# Fitting a nanobody to a Pseudonocardia CBS domain

How does a protein grip a surface crowded with charge? The site considered here, on a CBS domain-containing protein from Pseudonocardia, mixes acidic and basic side chains with small hydrophobic patches and exposed backbone. Any polar group that a binder buries there gives up its water and needs a partner in return.

The target sequence: MRIIGILDQKGRTVHAVSPEARVTEAVDVLCEAAVGAVLVRDEDGKIRGILSERDIVRAFRTRGAKLADATVADIMTRNVTTCRPNDTVAGAMAVMTRGRFRHLPVMDGSQLVGLVSIGDLVKHRVREMELETGVLRDIVIAKR

The starting binder, a 112-residue nanobody (VHH): EVQLVESGGGLVQAGGSLRLSCVASGITISTNSMAWYRQPPGNERDWVATISGRYGTYADSVKGRFTVSRDNAKNTLYLQMNSLEPEDTATYYCWDYNNNIWGQGTLVTVSS

Computed backbone of the complex, before any changes:
């Protein structure tokens, strides 16, 4: 299965914030949208980074209460690994596991077309296993 | 089709007020980070205000005079502009950070 199929099922909505946004603004977006990460996009449309719940937790350890005064740019992940719509789900899961990150922006050339999480990929893989099990059972029944 | 359409611009006397609207179609903007930018005649585009979640933030030049808000039921972003000055004259654009989509703009002219 390809990443584009995940986007077809989950949707292509991506949540983003400005690099200059306060961390509290980003937390509000994460909570309201019920997502684990947001992209960081500047006025030129460029992706400057990604901000995840994990980034916020890590930043809280070093900044404590002062985190409320920090900007997204201060704590975001700048070196963002991406994937393509035609990449395999298995390949994307391997990339996330190897890199120890949980979110991949999906890029078609220079265009952002979506964002997938490890949870999205796992949910799909579980659904595939359920369908495979059902097919195998049907084949066994038909062999009589 | 996805689009953002600004309206509410026009000619207003210095000290006056206007409310700009940005109506989204083809997308829902209720949880999106959205911004207002303006482009004065012959100049580059300047940031005016951003709304992310429930928070509005503002350029120093407009703080206390402008308010960004949205009405989720109408899928509309607003910019309330008070105490307008001639230097506020510009074409005003809304922008959706999530989808990287700009509106066409609405012209505001503030006469002295």
């Amino acid at each position: 299965m390809r990443i584009i199929g995940i986007l077809d099922q989950k949707g292509r909505t991506v949540h983003a914030v400005s690099p200059e946004a306060r961390v509290t603004e980003a937390v509000d977006v994460l909570c309201e949208a019920a997502v684990g990460a947001v992209l960081v996009r500047d006025e030129d449309g460029k992706i400057r980074g990604i901000l995840s719940e994990r980034d916020i937790v890590r930043a809280f350890r070093t900044r404590g209460a002062k985190l409320a005064d920090a900007t997204v740019a201060d704590i975001m992940t700048r070196n963002v690994t991406t994937c393509r719509p035609n990449d395999t789900v298995a390949g994307a899961m391997a990339v996330m596991t190897r890199g120890r990150f949980r979110h991949l922006p999906v890029m078609d050339g220079s265009q952002l077309v979506g964002l997938v999480s490890i949870g999205d990929l796992v949910k799909h893989r579980v659904r595939e296993m359920e369908l495979e099990t059902g097919v195998l059972r049907d084949i066994v029944i038909a062999k009589r | 089709e996805v689009q953002l359409v600004e309206s509410g611009g026009g000619l207003v006397q210095a000290g006056g007020s206007l409310r700009l609207s940005c109506v989204a179609s083809g997308i829902t903007i209720s949880t999106n980070s959205m911004a207002w930018y303006r482009q004065p005649p012959g100049n580059e585009r300047d940031w005016v205000a951003t709304i992310s979640g429930r928070y509005g933030t503002y350029a120093d030049s407009v703080k206390g005079r402008f308010t960004v808000s949205r009405d989720n039921a109408k899928n509309t972003l607003y910019l309330q502009m008070n105490s307008l000055e001639p230097e506020d004259t510009a074409t005003y654009y809304c922008w959706d950070y999530n989808n990287n989509i700009w509106g066409q703009g609405t012209l505001v002219t503030v006469s002295s």

All structures and outcomes here are computed predictions, and none comes from an assay. Residues are numbered sequentially along each chain, without an antibody numbering scheme. Each step edits the current lead, meaning the best design so far, and is compared with it.

## S52T, Y97E and N100A

Do S52T, Y97E and N100A improve binding, or are they a liability? They are predicted to be a serious liability, and the starting design stays.

In the binder's CDR3, Tyr97 lies against target Ala16, Val17 and Ser18, and Asn100 against target Arg41. Ser52, in CDR2, only grazes the target. The variant has no reliable pose. Replacing an aromatic ring with a carboxylate could be costly, but the three edits cannot be judged separately.

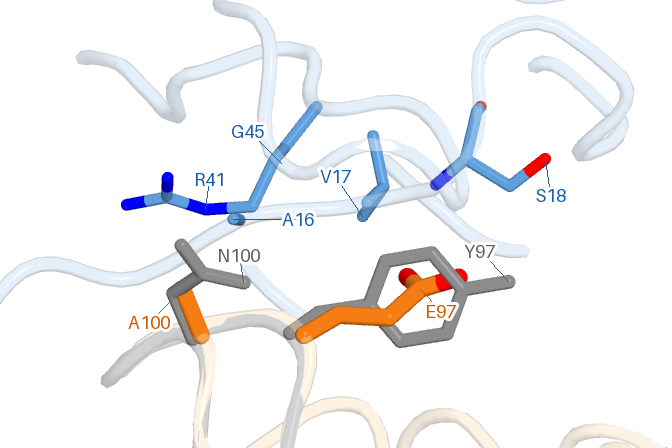
Y97E and N100A overlaid on the earlier pose near target Ala16, Ser18 and Arg41, with old side chains gray, new ones orange and target residues blue. In every panel, a dashed line is a polar contact in that particular model; the discussion ignores those that don't recur across predictions.

## Y97G

Is the Y97G variant a poorer binder than the current lead? Yes, a far poorer one by prediction.

No convincing complex emerges. Glycine could still make Tyr97's backbone hydrogen bond to target Arg41, but it has no ring to cover target Ala16 to Ser18, and it loosens the loop. The side chain itself seems to matter.

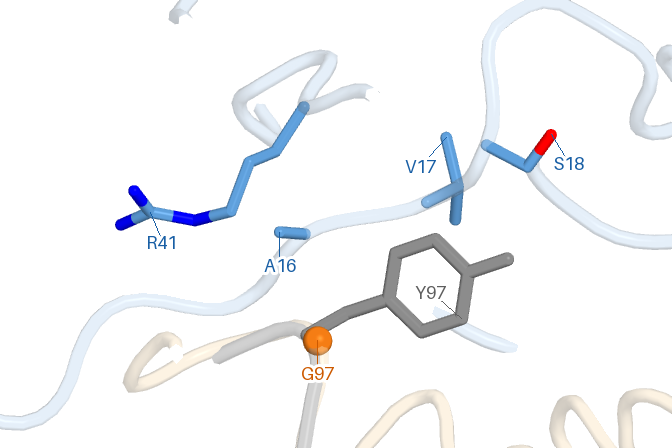
Y97G overlaid on the earlier pose, with target Ala16, Val17, Ser18 and Arg41.

## T31N, N98V and N99Q

Is the variant with T31N, N98V and N99Q an improvement or a regression? It is a large improvement in predicted binding and becomes the current lead.

Binder Asn98 hydrogen-bonds to the backbone of target Val14 and Ala16. Val98 instead packs against Val14, a good match of hydrophobic groups, and its backbone bonds to target Gln111. In CDR1, Thr31's hydrogen bond to target His15 gives way to a glancing contact from Asn31. Gln99 brushes Gln111, where Asn99 has no steady partner.

The whole binder also shifts. Its Arg54 loses its contacts with target Asp28, salt bridge included, while its Ser33 settles against target Ala16 and its framework Trp47 against target Ser18 and Glu20. The credit belongs to the edits as a set.

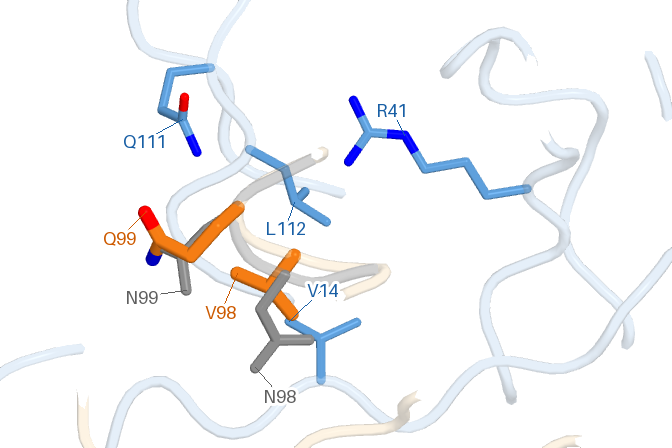
N98V and N99Q near target Val14, Arg41, Gln111 and Leu112, with the old binder overlaid on the new pose.

## N32Y, S33E and V98T

How do N32Y, S33E and V98T affect the thermodynamic favourability of binding? In the model it drops sharply, and the edits are set aside.

In the lead's CDR1, Asn32 skims target Thr13 and Val14, and Ser33 hydrogen-bonds to the backbone of target Ala16. The edits add bulk and charge there, and put a hydroxyl into Val98's hydrophobic contact. Any of these could explain why no dependable pose remains.

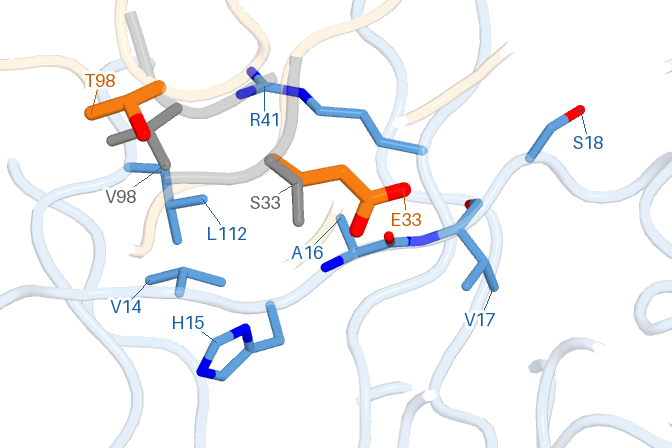
S33E and V98T overlaid on the earlier pose, with target Val14 to Ser18, Arg41 and Leu112.

## S52A

Does S52A hurt or help binding? It is predicted to help, and Ala52 is carried forward.

Since the shift, binder Ser52 has been packing against target Val29 and hydrogen-bonding to the backbone of target Ala16. Alanine keeps only the packing. Why would losing a hydrogen bond help? Perhaps that bond does not repay the cost of stripping water from the hydroxyl, whereas a methyl group sits comfortably beside valine.

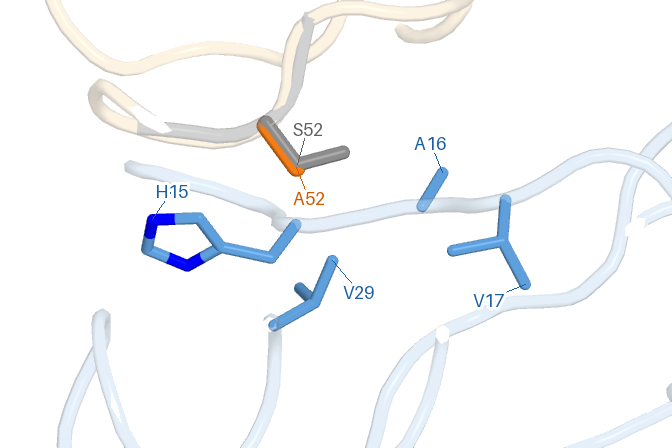
S52A with target His15, Ala16, Val17 and Val29.

## Y58N

Does Y58N improve binding, or is it a liability? The prediction makes it a liability, so Tyr58 stays.

This CDR2 residue hydrogen-bonds to target Glu25 through its backbone, and asparagine keeps that bond. The contacts therefore do not explain the decline.

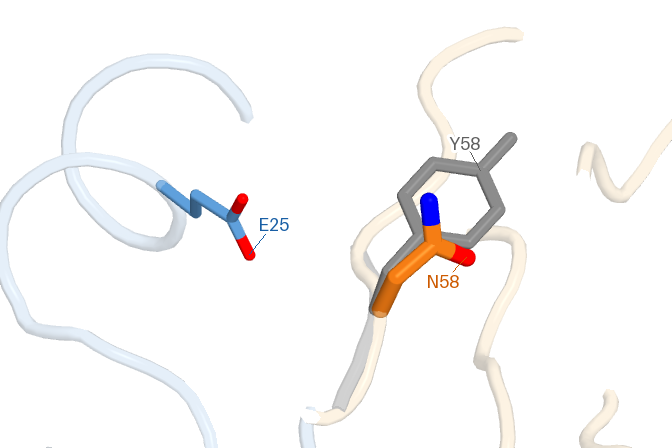
Y58N beside target Glu25.

## S33P

Is the S33P variant a poorer binder than the current lead? Yes, it is expected to bind far more poorly.

Binder Ser33 now makes a backbone-to-backbone hydrogen bond with target Val14, rests against His15 and Ala16, and bonds to the Ala16 backbone. Proline has neither a hydroxyl nor a backbone NH, and it constrains the loop. That probably explains the lack of a credible pose.

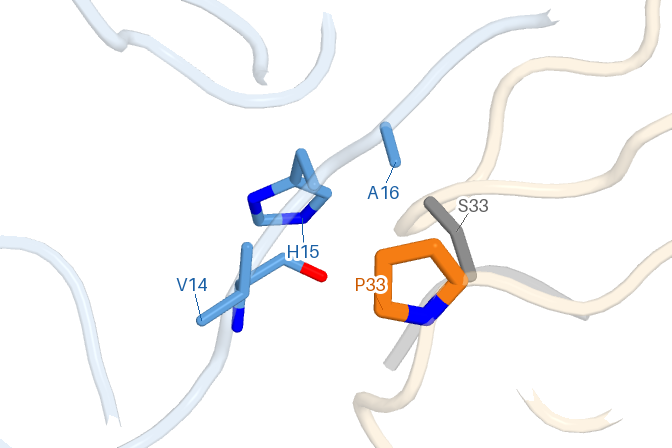
S33P overlaid on the earlier pose, with target Val14, His15 and Ala16.

## Y97H

Is the Y97H variant an improvement or a regression? A steep regression in computed binding.

In the current lead, Tyr97 packs against target Ala16, Val17 and Arg41, and its side chain hydrogen-bonds to the backbone of target Ser18. With histidine, the binder cannot be placed with confidence. Aromaticity alone seems insufficient, since this ring is smaller, more polar and shorter in reach.

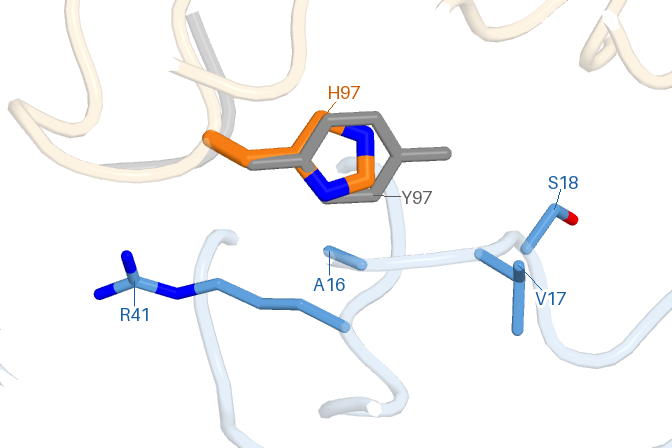
Y97H with target Ala16, Val17, Ser18 and Arg41.

## N32L

How does N32L affect the favourability of binding? It falls a long way in the prediction.

Binder Asn32 now hydrogen-bonds to the backbone of target Val14. Leucine is similar in size but has no polar side-chain group, and the variant finds no settled pose. Exposed backbone at this spot appears to need a polar partner.

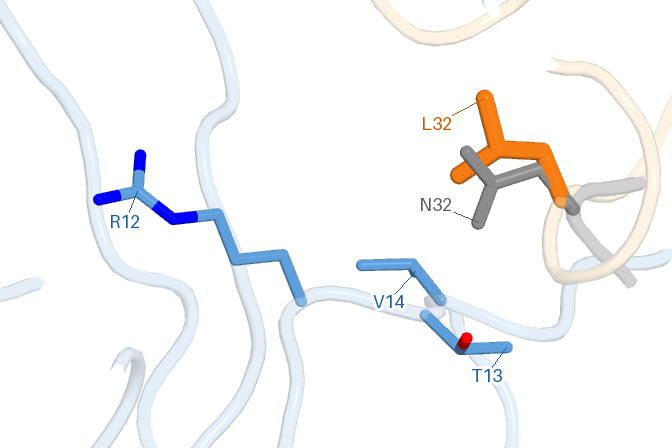
N32L overlaid on the earlier pose, with target Arg12, Thr13 and Val14.

## S33R

Does S33R hurt or help? It badly hurts modelled binding.

Arginine can donate hydrogen bonds, yet no trustworthy complex results. Binder Ser33 lies close against target Val14 to Ala16, where a long, charged side chain probably has no room. Together with the proline result, this suggests a position that needs both small size and hydrogen bonding.

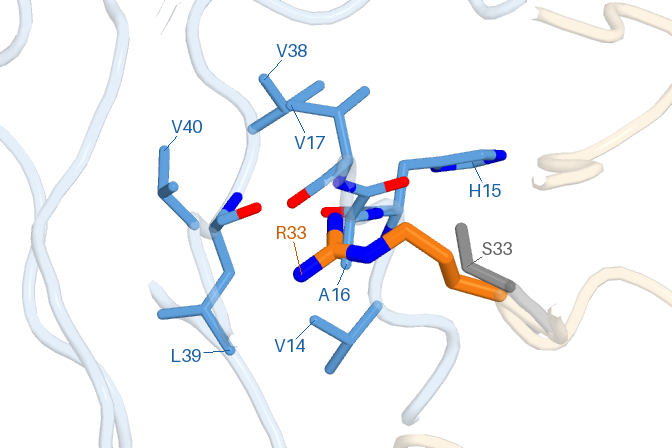
S33R overlaid on the earlier pose, with target Val14 to Val17 and Val38 to Val40.

## Y58S

Does Y58S improve binding, or is it a liability? It is a predicted liability, and Tyr58 again stays.

Binder Ser58 only grazes target Glu25, without the backbone hydrogen bond, and binder Asn32 loses its bond to target Val14. Since Asn58 keeps the Glu25 bond and also falls behind, that bond cannot be the whole story. The tyrosine ring may help hold the binder in shape.

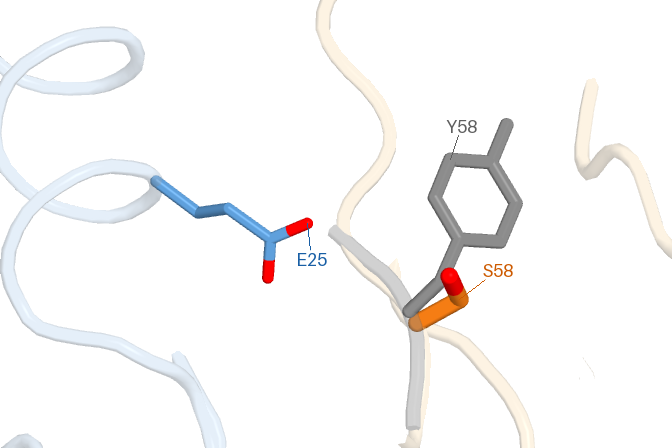
Y58S beside target Glu25.

## N32H, Y97F and V98F

Is the variant with N32H, Y97F and V98F a poorer binder than the current lead? Yes, far poorer according to the model.

Three binder contacts are disturbed together: Asn32's bond to target Val14, Tyr97's bond to target Ser18, and Val98's packing against target Val14 and Leu112. No reliable pose is found, and this step cannot tell us which change matters most.

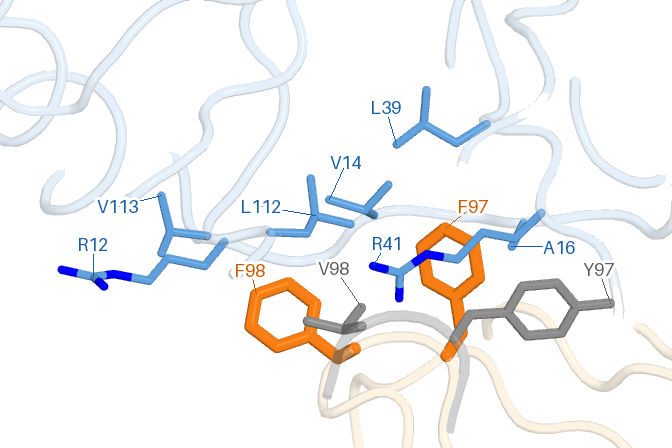
Y97F and V98F with target Val14, Ala16, Leu39, Arg41 and Leu112.

## A52S, Y97D and Q99H

Do A52S, Y97D and Q99H make an improvement or a regression? A severe regression in predicted binding, with no convincing pose.

The binder regains the less favoured Ser52 beside target Val29, and histidine replaces Gln99, which only brushes target Gln111. Aspartate puts a short, charged group where Tyr97 covers target Ala16 and Val17. Earlier steps make that edit the main suspect, though it is not isolated here.

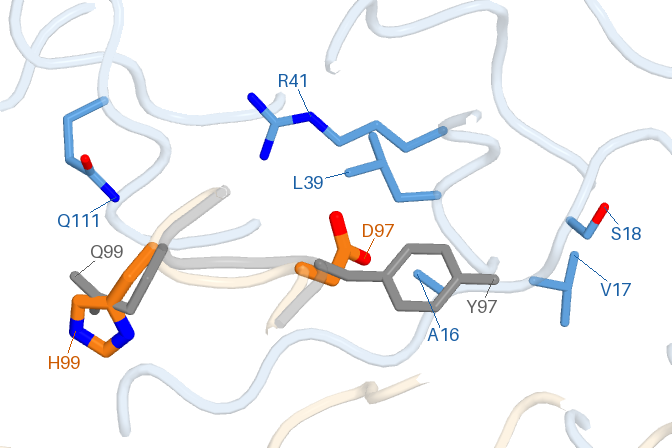
Y97D and Q99H overlaid on the earlier pose, with target Ala16 to Ser18, Arg41 and Gln111.

## S33L, Y55L and N100S

How do S33L, Y55L and N100S affect the favourability of binding? The computed favourability drops heavily, and the binder's placement becomes uncertain.

In CDR2, Tyr55 hydrogen-bonds to target Asp28 and packs against Asp28, Val29 and Glu32, while binder Asn100 makes only a fringe contact with target Arg41 and Gly45. Leucine may well crowd Ser33's place against the target backbone, but the other edits cannot be cleared.

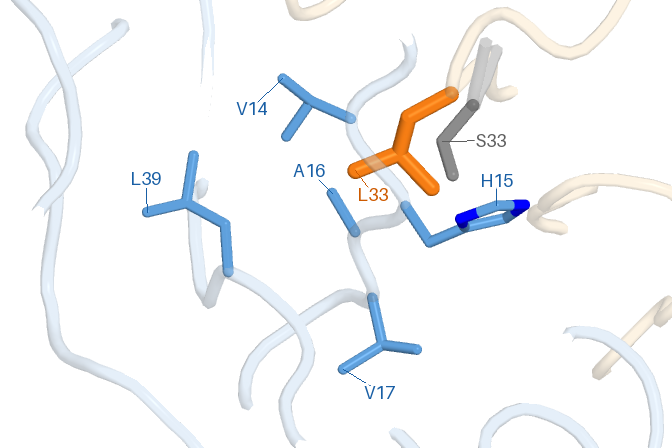
S33L overlaid on the earlier pose, with target Val14 to Val17 and Leu39.

## V98F

Does V98F alone hurt or help? It is predicted to hurt greatly.

Binder Val98 packs against target Val14 and Leu112 while its backbone bonds to Gln111. Phenylalanine is also hydrophobic but much larger, and it yields no dependable pose, so the space is probably too tight. This edit could by itself account for the result with N32H, Y97F and V98F.

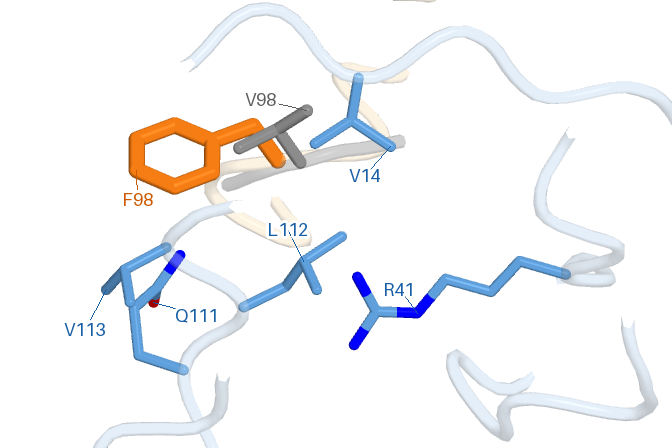
V98F overlaid on the earlier pose, with target Val14, Arg41, Gln111 and Leu112.

## N31G, N32H and N100P

Do N31G, N32H and N100P improve binding, or are they a liability? They are a major liability in the prediction.

The binder shifts. In CDR1, Asn31's packing on target Thr13 and Asn32's bond to target Val14 give way to faint contacts. CDR3 gains some packing: Pro100 on target Arg41, Trp95 on Gly45, Tyr97 on Ser18 and Val98 on His15. But binder Ser33 stops packing on target Ala16, and Trp47 leaves target Ser18 and Glu20. The new contacts apparently do not make up for those lost.

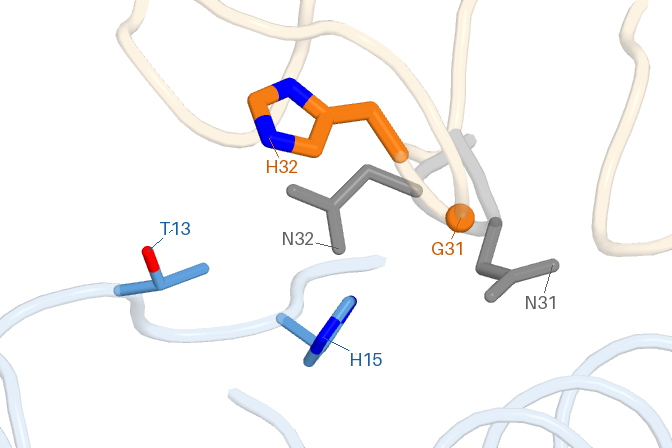
N32H and N31G near target Thr13 and His15, with the old binder overlaid on the new pose.

## Y97F

Is the Y97F variant a poorer binder than the current lead? Yes, it is predicted to be poorer, though less drastically than with glycine or histidine.

Binder Phe97 keeps the packing on target Ala16 and Arg41 and the backbone bond to Arg41. It loses the hydrogen bond to Ser18 and the packing on Val17. The six-membered ring thus seems to secure the pose, and the hydroxyl to strengthen it.

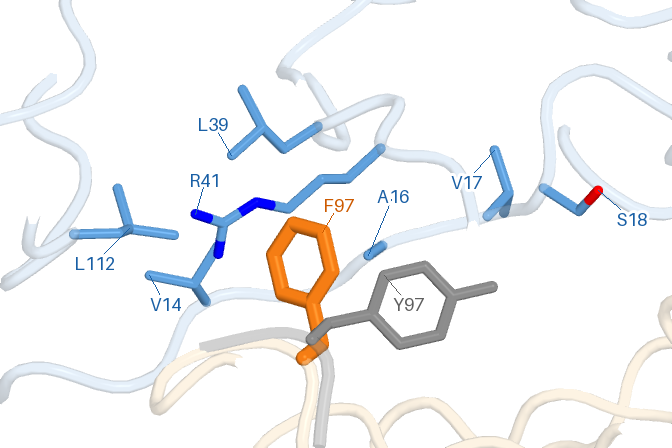
Y97F with target Ala16, Val17, Ser18 and Arg41.

## Y55V

Is the Y55V variant an improvement or a regression? It improves predicted binding and becomes the current lead.

Binder Val55 packs against target Asp28, Val29 and Glu32, as tyrosine does. The hydrogen bond to Asp28 goes, as does binder Asn31's packing on target Thr13. These contacts do not explain the gain, although a compact side chain may sit more easily against this helix.

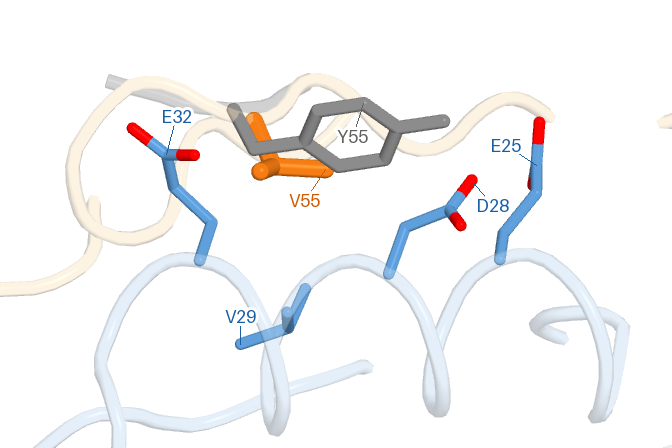
Y55V with target Glu25, Asp28, Val29 and Glu32.

## The resulting design

The best design overall carries T31N, S52A, Y55V, N98V and N99Q. It is predicted to bind far better than the starting nanobody, and its interface is modelled with confidence.

Its sequence: EVQLVESGGGLVQAGGSLRLSCVASGITISNNSMAWYRQPPGNERDWVATIAGRVGTYADSVKGRFTVSRDNAKNTLYLQMNSLEPEDTATYYCWDYVQNIWGQGTLVTVSS

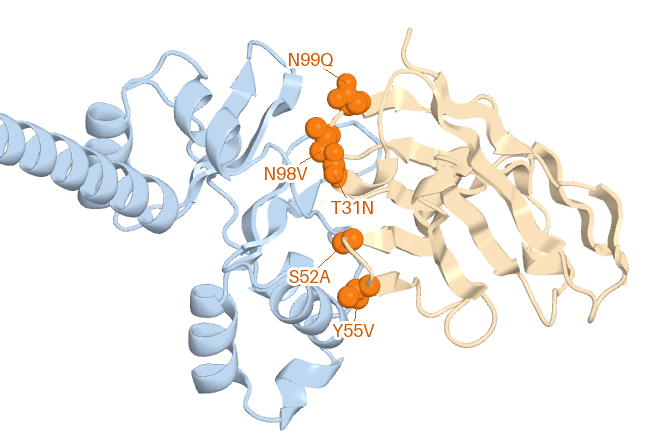
The whole final complex, with the target pale blue, the binder pale orange and the side chains that differ from the start as orange spheres.

## What does this target want from a binder?

The predictions favour a close fit to the target stretch from Val14 to Ser18. Binder position 97 does best as tyrosine, with its ring against Ala16, Val17 and Arg41 and its hydroxyl reaching the Ser18 backbone. Position 33 suits a small hydrogen-bonding serine, position 32 prefers asparagine to leucine, and position 98 suits a compact valine against target Val14 and Leu112.

Around target Val29, the predictions favour small nonpolar side chains, Ala52 and Val55, even at the cost of hydrogen bonds. Nearby, binder Tyr58 is preferred to smaller polar residues.

Other binder residues complete the modelled interface but are never edited, so their importance is untested. Trp47 covers target Ser18, Glu20 and Ala21, and Tyr37, Trp95 and Trp102 lie along target Arg41 to Glu43. Asp60 forms a salt bridge with target Arg22, and Lys63 forms one with Glu25, although it also sits near the like charge of Arg22.

The predictions argue against proline or bulk at position 33, a large ring at position 98, and anything small or charged at position 97.